User: What surface does this antibody Fv cover on its target, a MerR-like DNA binding protein from Flavobacteriaceae?

Target: MKSTEYITVTQLCTQYKVTSQWFHKLHDTGLIHITTVEEQPCVSLQAIHQVDKIMRLHQELHVNAEGIDIILNLLEKIDTLQLEMNSLKSRLNIYDTEQ

Starting Fv: VH: EVQLVQSGAEVKKPGSSVKVSCKASGYIFTLYYISWVRQAPGQGLEWMGEIDPDDGYTYYAQKFQGRVTITADESTSTAYMELSSLRSEDTAVYYCARGAFFRPFILLYWGQGTLVTVSS VL: NFMLTQPHSVSESPGKTVTISCTRSSGSITDYSVQWYQQRPGSAPTTVIYRNNKRPSGVPDRFSGSIDSSSNSASLTISGLKTEDEADYYCQSGDDSEFVMVFGGGTKLTVL

Predicted complex (target, then binder):
Amino acid sequence: MKSTEYITVTQLCTQYKVTSQWFHKLHDTGLIHITTVEEQPCVSLQAIHQVDKIMRLHQELHVNAEGIDIILNLLEKIDTLQLEMNSLKSRLNIYDTEQ
Amino acid sequence: EVQLVQSGAEVKKPGSSVKVSCKASGYIFTLYYISWVRQAPGQGLEWMGEIDPDDGYTYYAQKFQGRVTITADESTSTAYMELSSLRSEDTAVYYCARGAFFRPFILLYWGQGTLVTVSS
Amino acid sequence: NFMLTQPHSVSESPGKTVTISCTRSSGSITDYSVQWYQQRPGSAPTTVIYRNNKRPSGVPDRFSGSIDSSSNSASLTISGLKTEDEADYYCQSGDDSEFVMVFGGGTKLTVL
């Protein structure tokens, strides 16, 4: 049965000229999943669009894995602040109508 | 502020199609996936698929493959879900939801939902 | 692929603590993060926990999430229960073999 195709992390490292530690950092941040197929670390070909998207950021903007982690954390903080701002606006509208 | 505003309720006949819109605002539209999730009356949440609005790349749940088409229009910051060959069991509330930046499988903001009723 | 199994319903008194489980049938619960959604009757879902244990702004700190790899499960814990917490709760995670999202069946929380 052939339901899922995989590419090895070694092949990805060769193709993108990065170390395996790069892909392990991506796995640790939740951007990709590395699984073991025939005793080799692999990534599902279904996830290759996500890998390409990340690698364009890395290669075009010269952001290393540590930089990507920082960017993701900052964007998460921005999302959190936007939710806080929406909540504050809702509460302020209540007070404005009562004053 | 991040908002997802969906089109209004629809009543459809079996065999027809429906296209639900999801207008996004308050963020950079192309940086985040948009997912579509439906909920039949009295049932749970069911993921239908998602789109990367940057290049139009889509993923579809196997159950809907061949019947669902998800698209995005950058110029209007609007995502669309079209479901064809409608059946009575497709009666549901359809939600769009925005994901997290570069992180798959996370939904943070939800649209208000669109009721689609399929009846003869 | 995999399933996420939740109890169909749980109930508890105001002021008490409830825990809702979410067990993954195959693959590791740690493969992708777990989210929790609250849905009050007639309303759209809202996110109460993301990335296993993080709360979006505006979600009270009495909501917490955890992962137990030994039982291959996630848990949503709500302390200091309030009547407004009465809702349906869904866990959600992913499957990298098909790059899809999977929801649990949902748990109806009743606050008596």

Expert: It covers a mostly helical surface. CDR-H3 lies against a hydrophobic patch that includes Ile54, Leu57, Leu72 and Leu75, while other loops meet His33, Ala47, His49, Lys53 and Glu76. Every structure and outcome here is a prediction, with no measurement behind it.

Binder residues carry H: or L: for the heavy or light chain, and target residues have no prefix. Numbering is sequential along each chain.

User: How does the first trial, H:tyrosine 57 to glutamine, fare?

Expert: It ranks worse, so the start remains the incumbent, the best design so far. H:Tyr57 in CDR-H2 rests against His49. The glutamine cannot be placed reliably, so the loss of ring packing is only a tentative explanation.

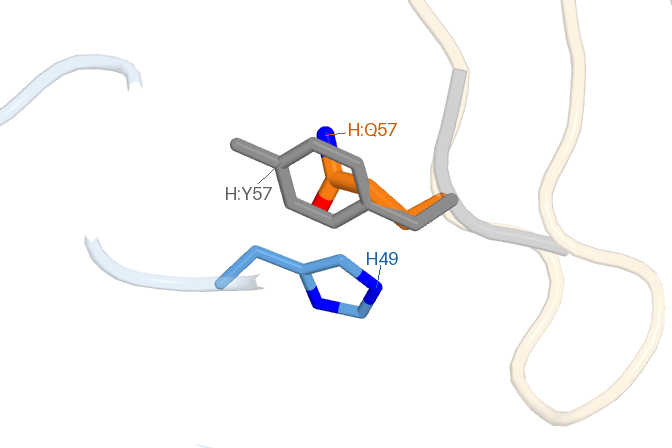
H:tyrosine 57 to glutamine beside His49, with the old side chain gray, the new one orange and the target blue. Here and below, any dashes link polar atoms that lie close in one sampled model; some don't hold up in repeat predictions, and the text doesn't count them.

User: What about H:phenylalanine 102 to leucine?

Expert: The calculation strongly favors it, and it becomes the incumbent. This CDR-H3 residue keeps its backbone hydrogen bond to Gln50 and contact with Lys53 and Leu72, but leaves Ile54 and Leu57. H:Tyr33 switches its hydrogen bond from Gln50 to His49, H:Asp55 also bonds to His49, and H:Phe101 reaches Ile71. A smaller side chain may let its neighbors settle better.

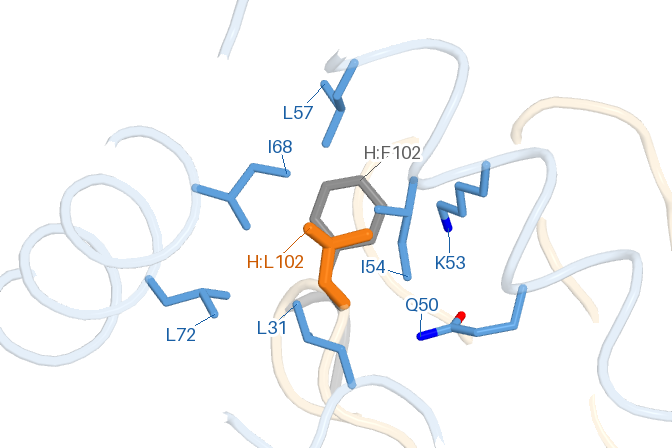
H:phenylalanine 102 to leucine among Gln50, Lys53, Ile54 and Leu72.

User: And H:phenylalanine 101 to tyrosine with H:leucine 102 to phenylalanine?

Expert: The pair ranks far worse. H:Tyr101 holds Leu72 and Leu75 but loses Ile71. H:Phe102 regains Ile54 and Leu57, while H:Tyr33 returns from His49 to Gln50. This largely undoes the previous rearrangement, and the tyrosine's own effect is not isolated.

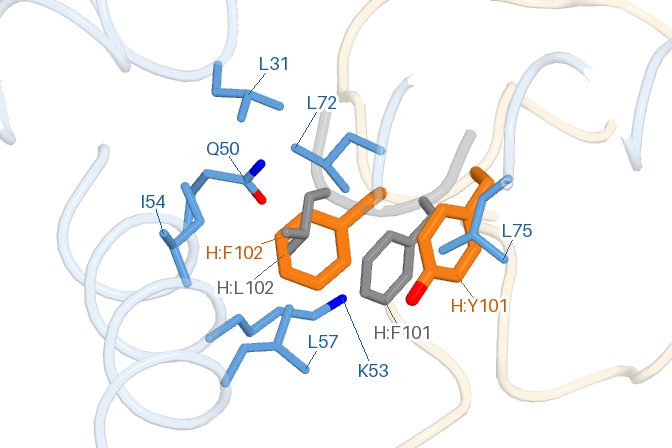
H:phenylalanine 101 to tyrosine and H:leucine 102 to phenylalanine near Ile54, Leu72 and Leu75.

User: How does H:leucine 102 to tyrosine compare?

Expert: It is disfavored. Tyrosine trades Leu72 for Ile54 and Leu57, H:Tyr33 and H:Asp55 lose their bonds to His49, and H:Phe101 leaves Ile71. Again, a ring here seems to fit at its neighbors' expense.

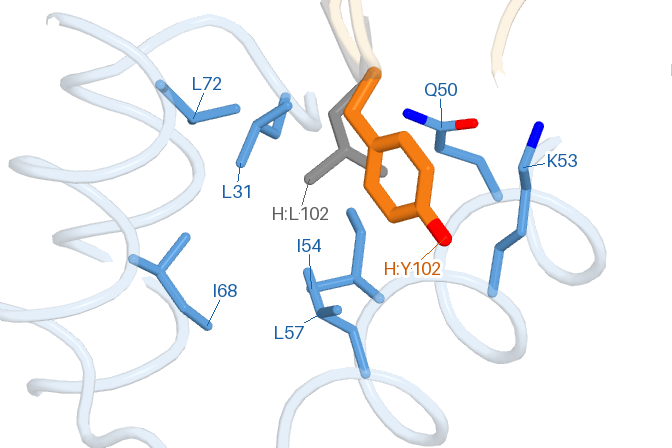
H:leucine 102 to tyrosine with Lys53, Ile54, Leu57 and Leu72.

User: What happens with L:phenylalanine 99 to glutamine?

Expert: It ranks worse. In CDR-L3, L:Phe99 covers Gln46, Ala47 and Gln50, whereas glutamine only grazes Gln46. The backbone bond from L:Ser97 to Ser44 also disappears. A polar amide probably covers this helix face less well than a nonpolar ring.

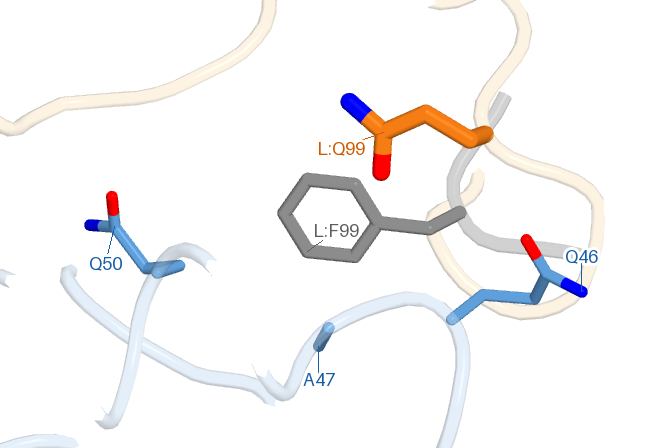
L:phenylalanine 99 to glutamine beside Gln46, Ala47 and Gln50.

User: And H:phenylalanine 101 to tryptophan?

Expert: This edit is favored and joins H:Leu102 in the incumbent. Tryptophan retains Ile71, Leu72 and Leu75 and extends to Leu57 and Ile68, while H:Leu102 shifts from Leu72 to Leu31 and Ile54. The larger indole ring plausibly buries more of this aliphatic patch.

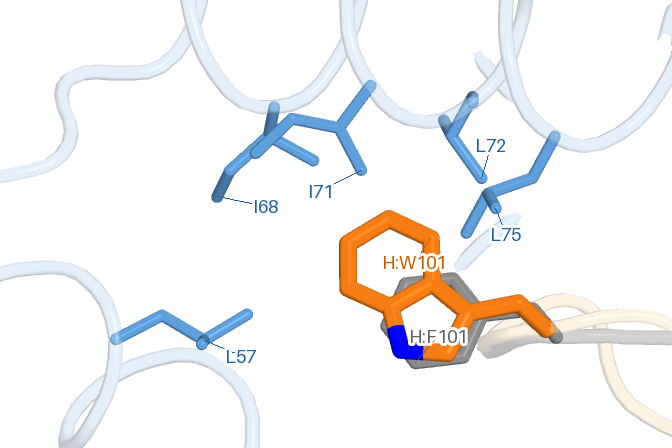
H:phenylalanine 101 to tryptophan among Leu57, Ile68, Ile71, Leu72 and Leu75.

User: What of H:leucine 102 to isoleucine with L:aspartate 31 to isoleucine?

Expert: Together they are strongly disfavored. H:Ile102 keeps Gln50 and Ile54 and gains Leu72, but loses Leu31, Lys53 and Leu57. In CDR-L1, L:Ile31 touches His33 as the aspartate does. Branching close to the backbone may fit CDR-H3 poorly, though either edit could contribute.

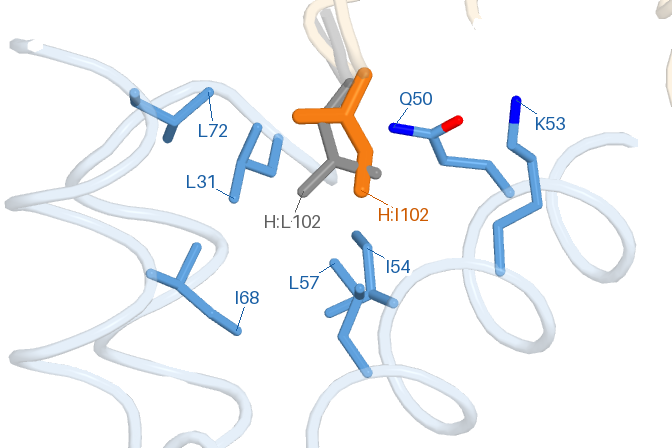
H:leucine 102 to isoleucine with Leu31, Lys53, Ile54 and Leu57.

User: How about L:tyrosine 32 to threonine with L:proline 56 to arginine?

Expert: The pair ranks better, and both edits are carried forward. L:Thr32 gives up the tyrosine's packing and hydrogen bond with His33, while the backbone of L:Asp31 gains a bond there. In CDR-L2, a proline that skims Leu83 becomes an arginine paired with Asp79, and H:Arg98 loses its salt bridge to that residue. The new pairing may help, but neither edit is tested alone.

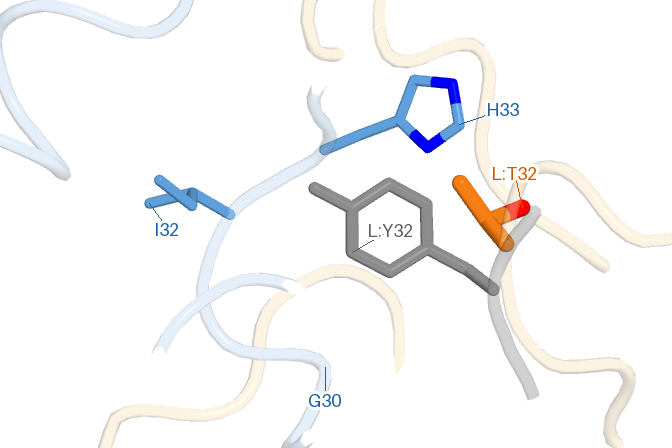
L:tyrosine 32 to threonine near Gly30, Ile32 and His33.

User: What does H:leucine 102 to phenylalanine do in this background?

Expert: It ranks far worse. The ring keeps Gln50 and Lys53 but loses Leu31, Ile54 and Leu57, and H:Pro104 also leaves Leu31. Phenylalanine appears too bulky or rigid here, beside H:Trp101 just as beside H:Phe101.

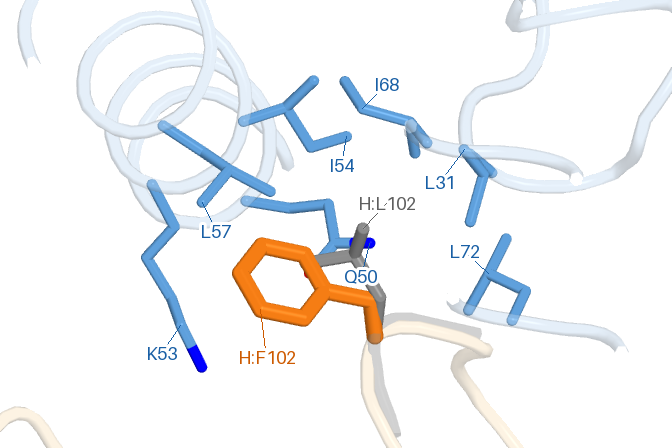
H:leucine 102 to phenylalanine among Leu31, Lys53, Ile54 and Leu57.

User: And H:tyrosine 32 to valine with L:glutamate 98 to serine?

Expert: The calculation disfavors them. Only faint contacts disappear at the edited sites, with Leu75 in CDR-H1 and Thr4 in CDR-L3. However, H:Trp101 loses Leu57, Ile71 and Leu72 and bonds to Asp79 instead. H:Tyr32 might help position the tryptophan, although this trial cannot separate the edits.

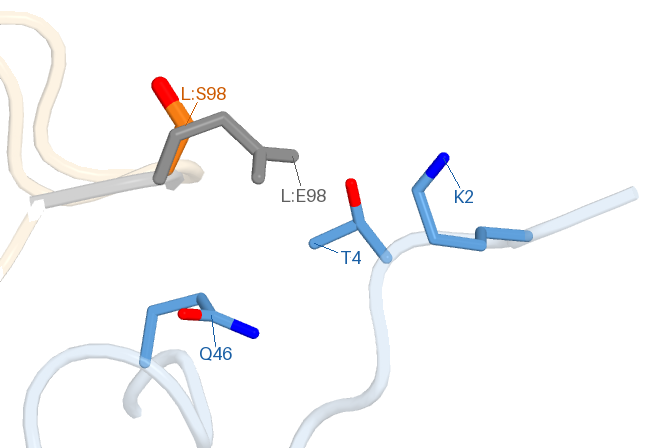
L:glutamate 98 to serine near Lys2, Thr4 and Gln46.

User: What about L:glutamate 98 to tryptophan?

Expert: It ranks about the same, so the incumbent stays. Glutamate brushes Thr4 and Gln46, whereas tryptophan lies along the loop from Gly30 to His33. H:Leu102 and H:Pro104 both lose Leu31, so the new packing may merely offset the old.

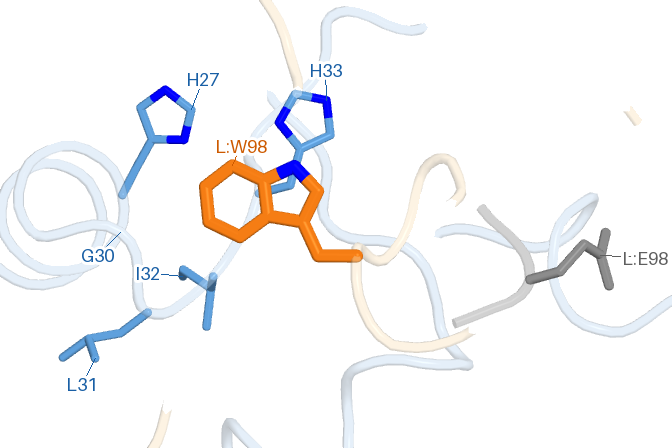
L:glutamate 98 to tryptophan near Leu31 and His33, with the old binder overlaid on the new pose.

User: How does L:phenylalanine 99 to threonine do?

Expert: It ranks worse. Threonine loses Ala47 and Gln50 and scarcely reaches Gln46, and L:Ser97 again loses its bond to Ser44. As with glutamine, too little nonpolar surface is the likely problem.

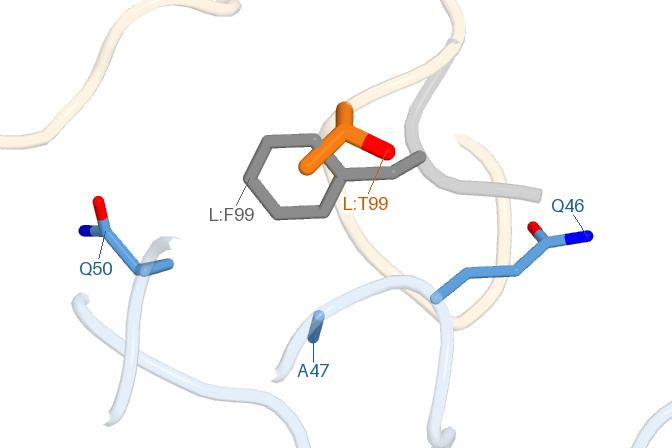
L:phenylalanine 99 to threonine beside Gln46, Ala47 and Gln50.

User: And L:aspartate 31 to leucine?

Expert: The ranking is essentially unchanged, and the edit is not kept. The backbone bond to His33 disappears and the packing fades, but H:Phe105 and L:Thr32 now meet that histidine, which may compensate.

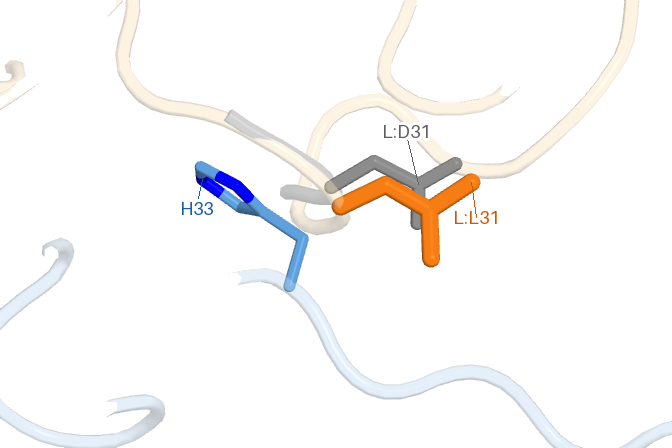
L:aspartate 31 to leucine beside His33.

User: What happens with L:phenylalanine 99 to methionine?

Expert: It comes out about level with the incumbent, which stays. Methionine loses Gln50 but still covers Gln46 and Ala47, and L:Asp96 gains a hydrogen bond to His33. Set against glutamine and threonine, this suggests that a sizable hydrophobic side chain suffices, aromatic or not.

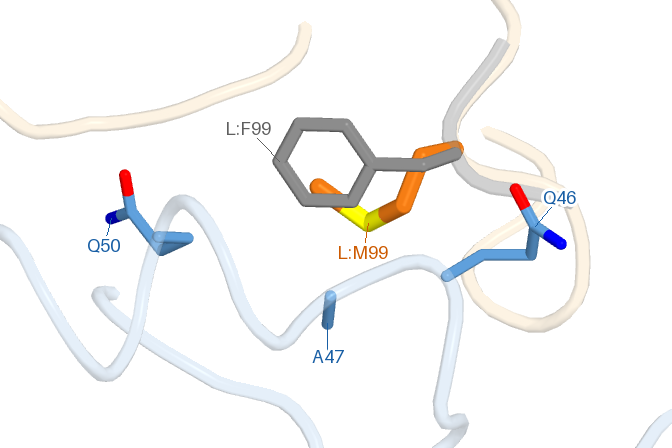
L:phenylalanine 99 to methionine with Gln46, Ala47 and Gln50.

User: How about H:tyrosine 57 to glutamate?

Expert: It is disfavored. Both side chains lie against His49, so the contacts do not explain the drop. Since glutamine also ranks worse, an aromatic ring may be the better partner for this histidine.

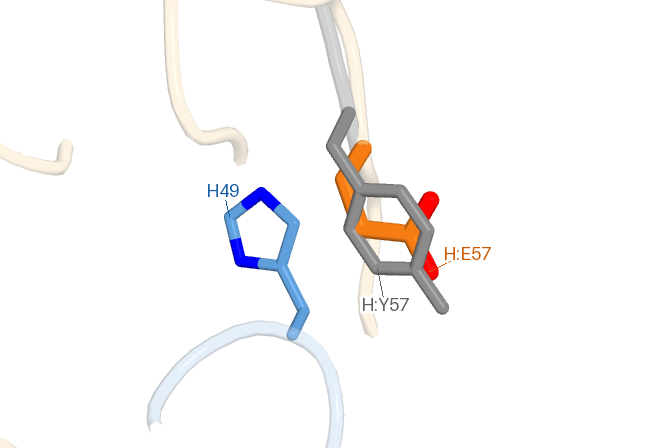
H:tyrosine 57 to glutamate beside His49.

User: And H:aspartate 55 to glutamate with L:aspartate 96 to lysine?

Expert: This combination ranks far worse. In CDR-H2, a hydrogen bond to His49 gives way to a salt bridge with Arg56, while L:Lys96 in CDR-L3 keeps contact with His33. H:Leu102 loses Leu31 and Ile54, and H:Pro104 loses Leu31. Disturbed central packing may outweigh the new bridge, with either edit possibly responsible.

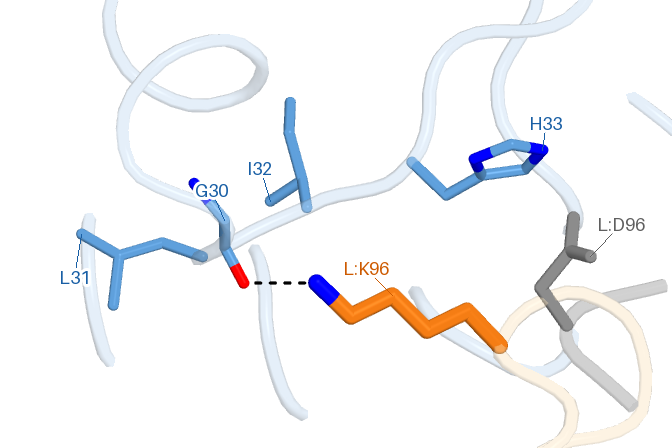
L:aspartate 96 to lysine near Gly30, Leu31, Ile32 and His33.

User: What of H:tryptophan 101 to arginine with L:serine 97 to alanine?

Expert: The calculation strongly disfavors the pair. Arginine retains only Leu75 from the tryptophan's patch and puts its positive charge near Lys53. In CDR-L3, L:Ala97 keeps the backbone bond to Ser44 but loses Thr4. Lost hydrophobic cover and charge repulsion are plausible causes, though the arginine is not tested alone.

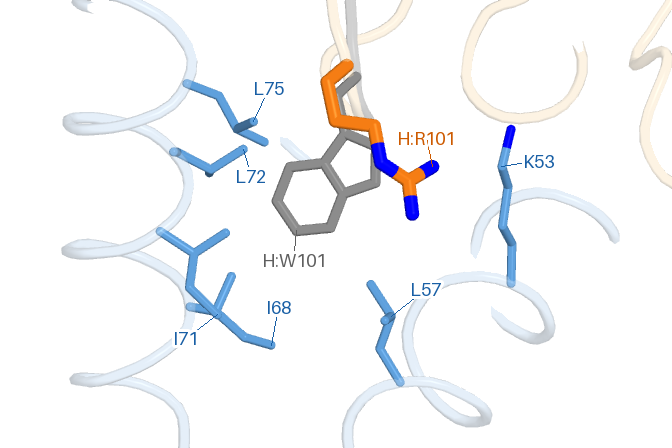
H:tryptophan 101 to arginine among Lys53, Leu57, Ile71 and Leu75.

User: And L:serine 97 to asparagine?

Expert: It is neither favored nor disfavored, and the incumbent stands. Asparagine preserves the Thr4 and Ser44 contacts and adds a hydrogen bond to Tyr6, while L:Asp96 gains one to His33. Such bonds may add little when they replace bonds to water.

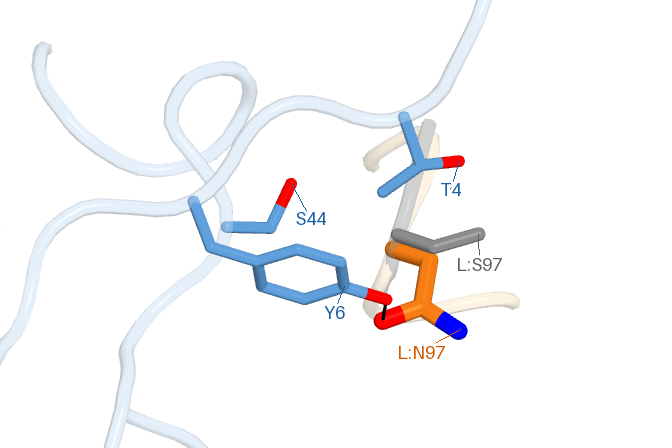
L:serine 97 to asparagine near Thr4, Tyr6 and Ser44.

User: Which design ranks best overall?

Expert: The incumbent combining H:phenylalanine 101 to tryptophan, H:phenylalanine 102 to leucine, L:tyrosine 32 to threonine and L:proline 56 to arginine. It ranks far better than the start, and its interface is predicted with confidence.

Its sequence: VH: EVQLVQSGAEVKKPGSSVKVSCKASGYIFTLYYISWVRQAPGQGLEWMGEIDPDDGYTYYAQKFQGRVTITADESTSTAYMELSSLRSEDTAVYYCARGAWLRPFILLYWGQGTLVTVSS VL: NFMLTQPHSVSESPGKTVTISCTRSSGSITDTSVQWYQQRPGSAPTTVIYRNNKRRSGVPDRFSGSIDSSSNSASLTISGLKTEDEADYYCQSGDDSEFVMVFGGGTKLTVL

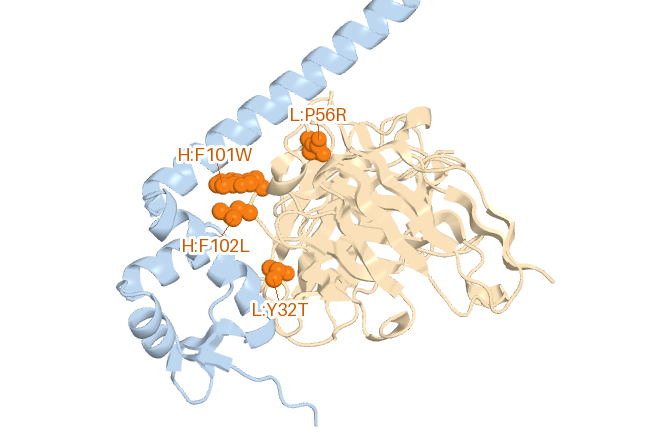
The whole final complex, with the target pale blue, the binder pale orange and side chains that differ from the start as orange spheres.

User: What does this target want from a binder?

Expert: The predictions favor a carefully shaped hydrophobic center in CDR-H3. H:Trp101 spreads a large ring across Leu57, Ile68, Ile71, Leu72 and Leu75, while the smaller H:Leu102 fits against Leu31, Lys53, Ile54 and Leu57 and bonds to Gln50 through its backbone.

Around that center, they favor the ring of H:Tyr57 on His49 and a sizable nonpolar residue, L:Phe99 or L:Met99, over Gln46 and Ala47. The best design also has hydrogen bonds from H:Tyr33, H:Asp52 and H:Asp55 to His49, and pairs H:Asp52 with Lys53, L:Arg51 with Glu76 and L:Arg56 with Asp79. L:Asp31, L:Ser97 and L:Glu98 tolerate the single edits tried, without gain.

The predictions argue against phenylalanine or tyrosine in place of H:Leu102, and against polar, nonaromatic replacements for H:Tyr57 or L:Phe99. Less certainly, because the evidence comes from paired edits, they also disfavor isoleucine in place of H:Leu102 and a positive charge in place of H:Trp101.